The target is a type I restriction modification DNA specificity domain-containing protein from Bacillota.

Target sequence: MKPKVWEQRKVTDLGEIYIGLVTTMTEHYTDKGHLLIRNSDIKDGYFEFGENPIYLDEEFSERNKLRMHQLGDVITVHTGDIGTSAVIGENEVNSIGFATIVTRPNQEILDSNYFATYLNTDTHKQWAVSMATGDGRSNYNLKDYTKLVVPIPEIEEQKKIAACIVNLNSLITLHQRQTDFYKKISFYYISS

Starting minibinder sequence: MDRYYDADYLDAFYDALLDGGFFDFDEADFLRGLSRRDRRAYARNLLEDEQYYNETFARRARR

The predicted pose of the binder on its target:
Amino acid sequence: MKPKVWEQRKVTDLGEIYIGLVTTMTEHYTDKGHLLIRNSDIKDGYFEFGENPIYLDEEFSERNKLRMHQLGDVITVHTGDIGTSAVIGENEVNSIGFATIVTRPNQEILDSNYFATYLNTDTHKQWAVSMATGDGRSNYNLKDYTKLVVPIPEIEEQKKIAACIVNLNSLITLHQRQTDFYKKISFYYISS
Amino acid sequence: MDRYYDADYLDAFYDALLDGGFFDFDEADFLRGLSRRDRRAYARNLLEDEQYYNETFARRARR
Repeated sequence: MKPKVWEQRKVTDLGEIYIGLVTTMTEHYTDKGHLLIRNSDIKDGYFEFGENPIYLDEEFSERNKLRMHQLGDVITVHTGDIGTSAVIGENEVNSIGFATIVTRPNQEILDSNYFATYLNTDTHKQWAVSMATGDGRSNYNLKDYTKLVVPIPEIEEQKKIAACIVNLNSLITLHQRQTDFYKKISFYYISS
Repeated sequence: MDRYYDADYLDAFYDALLDGGFFDFDEADFLRGLSRRDRRAYARNLLEDEQYYNETFARRARR
């Protein structure tokens, strides 16, 4: 079997990219409404809101409807544990992010779970930290994020790889995801 | 404009963000520990990233 060289594509060719709201909004906080996603709520493949989730009122949220998350949006930490990413699911649809990186994949060419898995590798996270600390900014700016190049197999292969990596993670303790990402991909192809 | 990026403006913007409740306690405490230079770099980067949204995504969405 010949080694397969995957197409490498800029993330800007794979979806729409923006930052969540950067404005004061505390007067719009409510007990119900549109969930606010903060950078600290984003974990490695999931969201965690703690005891006191914050919601935005309907009027304010409607004014910002272009920033509302859709199913399959990939949300990436801009401040804090930068590069850590999670995928918008049914419980987070129509939420609004504060200063979060949002990638809205073109689902015909980029699978959201595959992409989040790639972003959560130590290689990507270390690169993000390097870019942020090299400039003294302490955050992951869009100018740097949009330089990402992603290995892109066919969409059905992406889905299989993402599922395989999830299964392997549940069975073993992993120390470094990027190194393990390529090992798991090699294992997948060898065992197929 | 120069006024958006002067040191006093960046300091005031940074403080307003911390007071806005967008960060949990540990994250806010970390950010309050940054040097003045690093706080200003953080604030400047957020303003630049918001401009990116206005220049690319929001403009296309309005068409």

Binding was never measured, and every structure and outcome here is a computed prediction.

The first mutant, A61R, leaves predicted binding about level with the starting design, which remains the template. In the binder's third helix, arginine rests against target L66 just as alanine does, and its charge finds no partner.

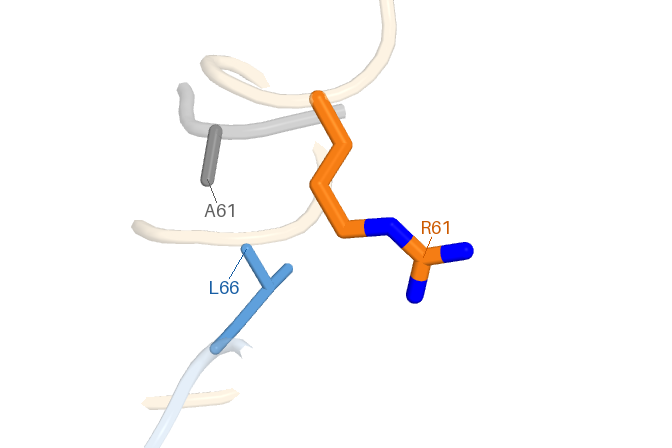
A61R beside target L66, with the old side chain gray, the new one orange and the target's residues blue. Here and below, any dashes link polar atoms that lie close in one sampled model; a bond that most other predictions lack is treated as absent in the text.

E48Y makes no appreciable difference to computed binding. The glutamate, also in helix 3, only grazes target K143, and the tyrosine forms no lasting contact. The template keeps E48.

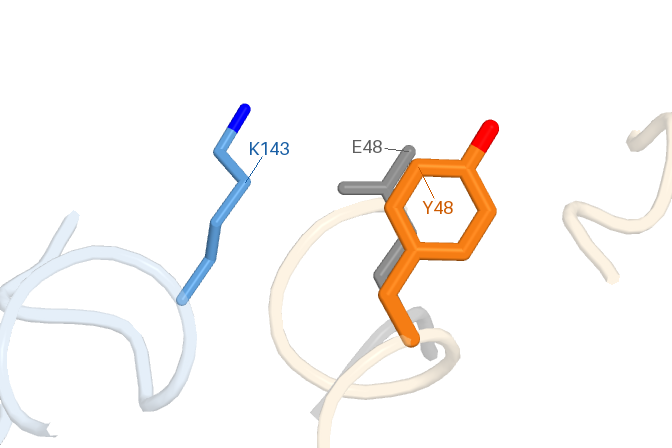
E48Y near target K143.

Together, D49R and A61Y are expected to reduce affinity sharply, and both are dropped. Binder D49 lies against target I19, N141 and L142, with hydrogen bonds to H78 and the L142 backbone, while binder A61 touches target L66. The mutant cannot be placed reliably. Arginine probably suits a hydrogen bond acceptor's site poorly, but the tyrosine may contribute too.

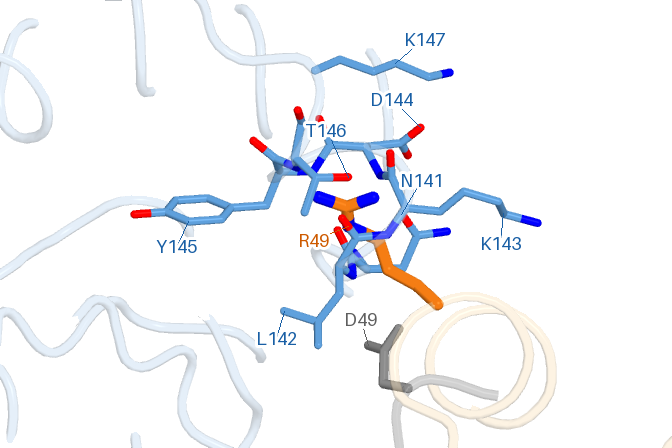
D49R laid onto the template's pose, with target residues N141 through K147.

With A16Y and Y42W, predicted binding is essentially unchanged, so the template stands. In helix 1, Y16 leans on target T24, which alanine hardly reaches. In helix 3, W42 preserves the hydrogen bond to target T79 and the packing on T79 and N139. The backbone bond to target N139 goes, as does binder N45's contact with target R137, so gains and losses may cancel.

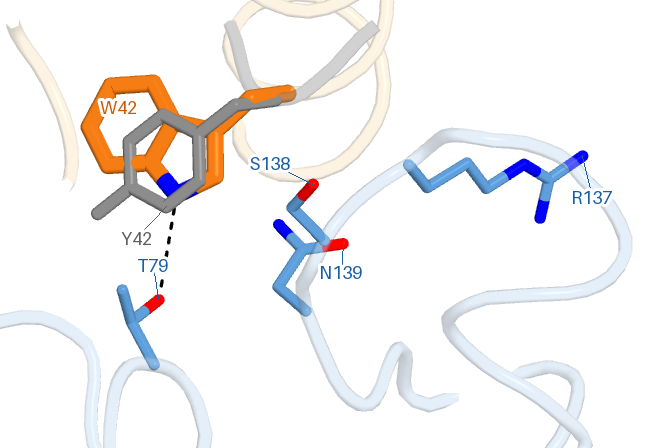
Y42W among target T79, R137, S138 and N139.

Computed binding goes down for Y42F with E50D, and neither is kept. Phenylalanine lacks the hydroxyl that bonds to target T79, and shortening binder E50 could strain its salt bridge with target R67. Either might explain the loss, but the mutant's pose is too uncertain to tell.

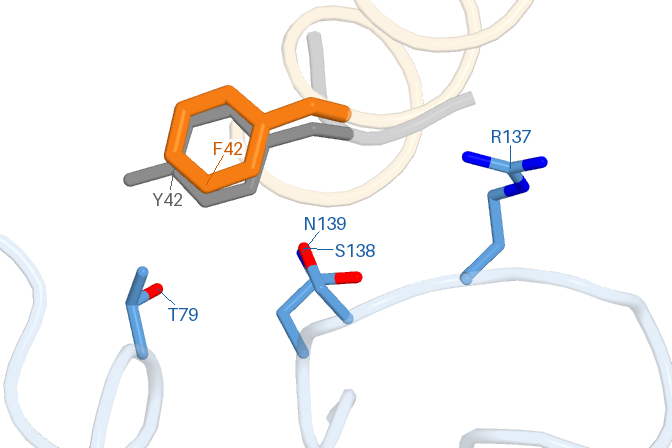
Y42F with target T79, R137, S138 and N139.

Pairing Y42F with Y53F also reduces predicted binding, leaving the template as it is. Binder Y53 lies on target Y18 and R67 and hydrogen bonds to R67. No dependable pose emerges with both helix 3 hydroxyls removed. Y42F is common to this mutant and the previous one, which makes it a suspect without isolating it.

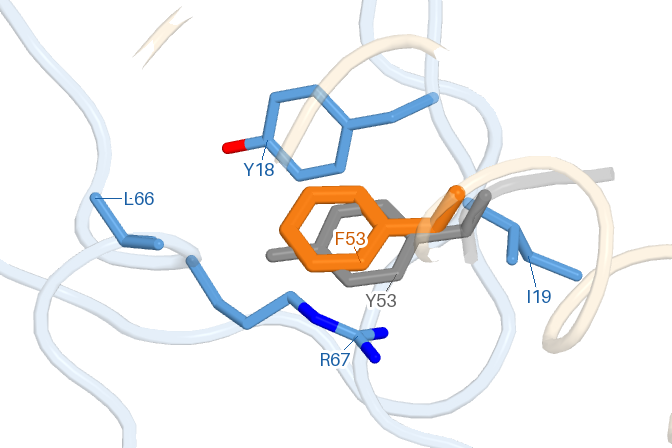
Y53F with target Y18, I19, L66 and R67.

D49E is expected to enhance affinity, and this mutant becomes the template. Glutamate retains the hydrogen bonds to target H78 and the L142 backbone, and the packing on I19 and L142, though not on N141. Nearby, binder E50 and Y53 gain hydrogen bonds to the target backbone at V22 and L66 respectively, while binder N45, L46 and Y52 lose some packing. The longer acid may let helix 3 settle differently while holding the same anchors.

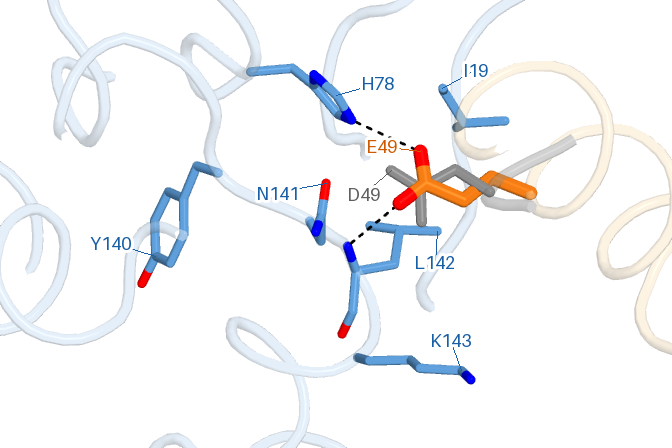
D49E among target I19, H78, N141 and L142.

For L17M with L46F, computed binding falls steeply, and both leucines stay. Binder L17 in helix 1 meets target F98, while L46 in helix 3 just brushes target I19, V22, H78 and A99. A phenyl ring may be too bulky there, but with paired changes and no trustworthy pose, the cause is unresolved.

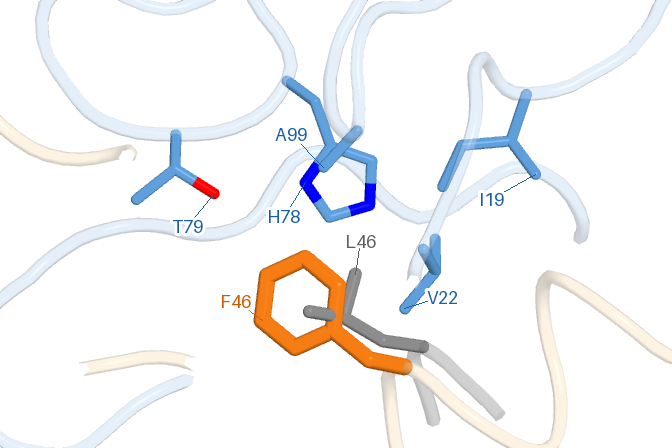
L46F facing target I19, V22, H78, T79 and A99.

E27Y, in helix 2, lowers predicted binding and is set aside. Tyrosine keeps the contact with target G80 and adds a hydrogen bond to the D81 backbone, but gives up target S40, and binder L31 parts from target T79. The new bond apparently does not repay the lost packing.

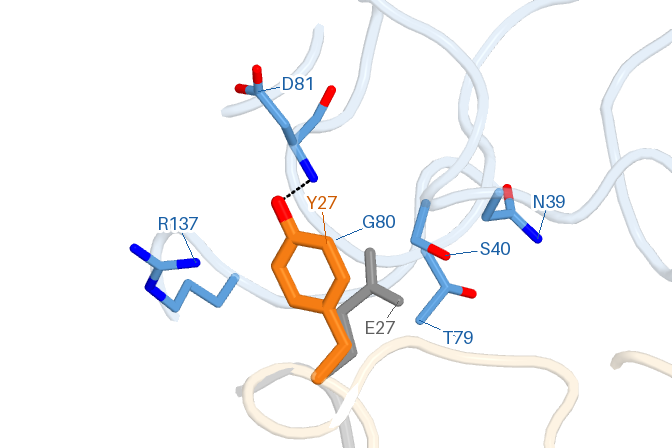
E27Y near target S40, T79, G80 and D81.

Combining F23Y and F30Y improves predicted binding, and both enter the template. In helix 2, Y30 stays on target S138 and adds a hydrogen bond to the D135 backbone, as its new hydroxyl allows. In the binder's loop, Y23 keeps target T79 but leaves F98, and binder E27 loses target S40. The added bond is a plausible source of the gain, although neither change is tested alone.

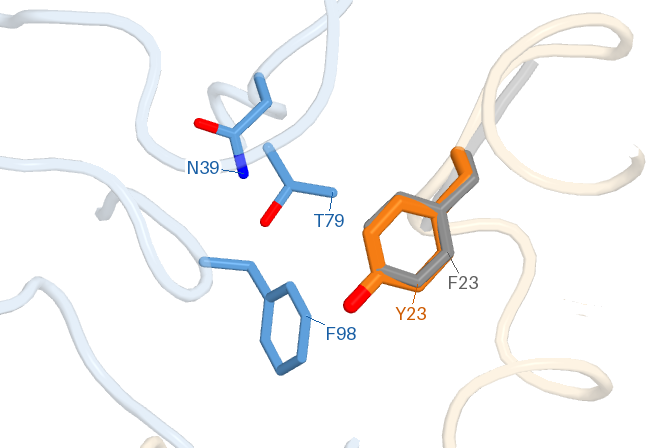
F23Y beside target N39, T79 and F98.

G21L with Y30N is expected to reduce affinity greatly and is not carried forward. The backbone hydrogen bond of binder loop residue 21 moves from target R38 to T26, and N30 holds neither target D135 nor S138. Binder F22 loses target M25, and binder Y23 trades target T79 for R38. Replacing a flexible glycine may distort the loop, but the missing ring at position 30 could matter as much.

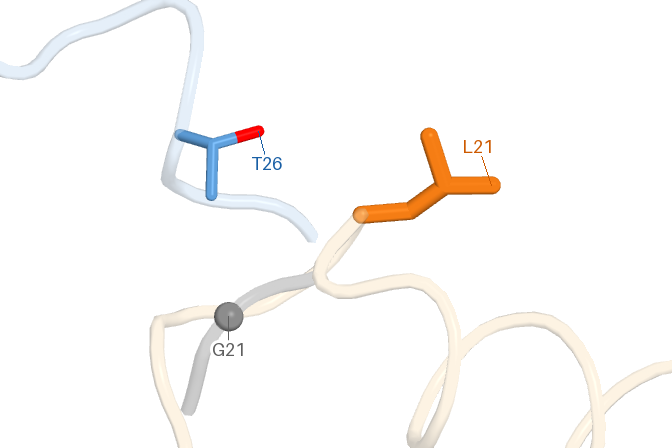
G21L near target T26, with the old binder laid onto the new pose.

With F22L and N54R, computed binding goes up, giving a new template. The contacts do not readily explain it. In the loop, L22 retains target F98 but loses M25 and L36, and in helix 3, R54 brings a like charge near target R67, which asparagine scarcely meets. The binder may reseat favorably: its L17 gains target T24, and its E27 leaves target G80 to touch S40 and bond to that residue's backbone. Binder Y30, however, loses its bond to target D135.

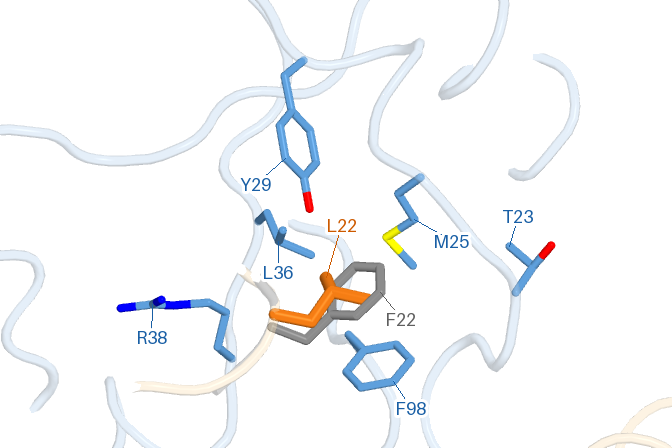
F22L with target M25, L36 and F98.

The reversion E49D reduces predicted binding, so glutamate stays. Aspartate still bonds to target H78 and the L142 backbone, and it regains N141, while binder Y52 returns to L142. But binder N45 and Y53 lose hydrogen bonds to target N141 and L66, and binder L46 slips off target V22. This again suggests that the acid's length positions the surrounding helix.

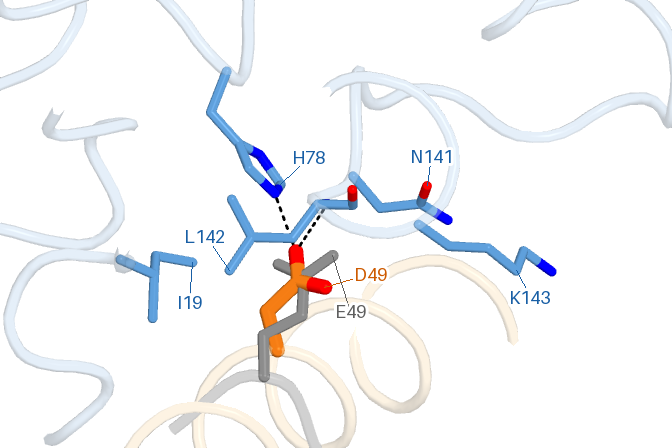
E49D among target I19, H78, N141, L142 and K143.

A mutant carrying F13Q and R60Y is expected to reduce affinity and is not adopted. In helix 1, glutamine abandons the nonpolar contact that F13 makes with target V22. In helix 3, tyrosine forfeits R60's salt bridge with target E16. New contacts from binder L17 to target T23 and binder D38 to target D135 seem not to compensate.

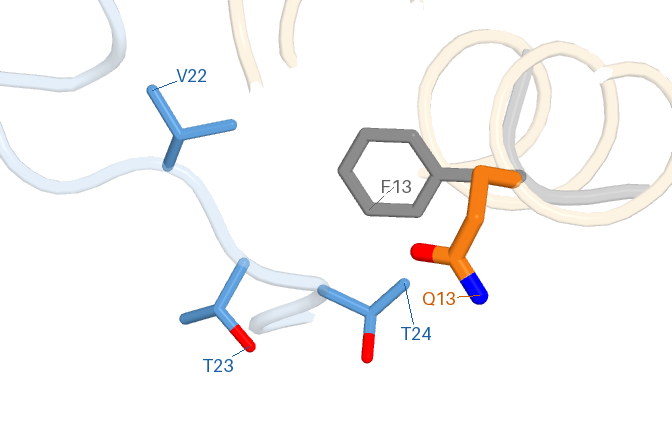
F13Q beside target V22, T23 and T24.

R60Y alone leaves computed binding about where it was, and the template keeps arginine. The salt bridge with target E16 again disappears without replacement, so it looks dispensable. That points to F13Q as the likely cause of the preceding loss.

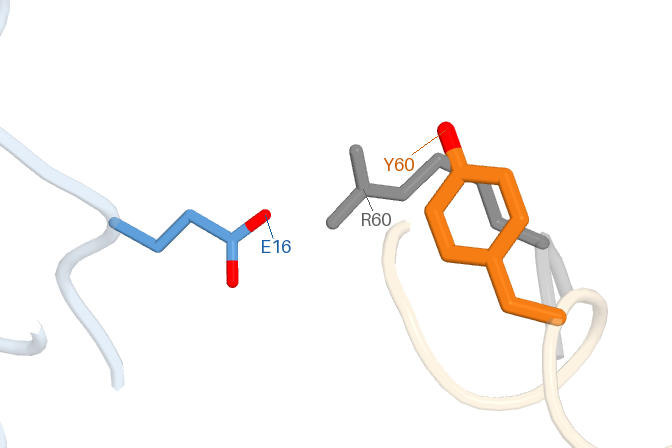
R60Y near target E16.

The best design carries F22L, F23Y, F30Y, D49E and N54R. Its interface is confidently modelled, and its predicted binding is much improved over the start.

Final sequence: MDRYYDADYLDAFYDALLDGGLYDFDEADYLRGLSRRDRRAYARNLLEEEQYYRETFARRARR

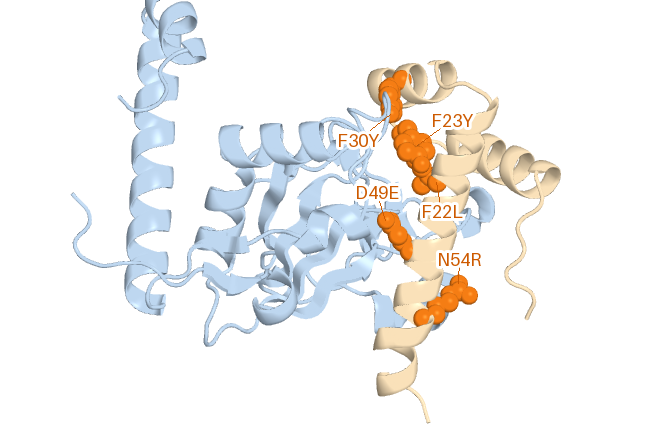
The final complex, with the target pale blue, the binder pale orange and the side chains that differ from the start as orange spheres.

The predictions most clearly favor glutamate at binder position 49, reaching target H78 and the L142 backbone; aspartate does less well in both comparisons. Along the same helix, position 42 appears to need an aromatic that can hydrogen bond to target T79, either tyrosine or tryptophan, and E50 and Y53 are worth retaining around target R67. The nonpolar surface at target V22 and F98 seems suited by binder F13, L17, L22 and L46. The predictions also favor G21, E27 and tyrosines at binder positions 23 and 30, though those tyrosines, like L22 and R54, help as a pair whose members remain untested singly.

Binder positions 48, 60 and 61 tolerate the single changes tried. The predictions argue against tyrosine at 27 and probably glutamine at 13. On the weaker evidence of paired changes, they also disfavor arginine at 49, phenylalanine at 42 or 46, leucine at 21 and asparagine at 30.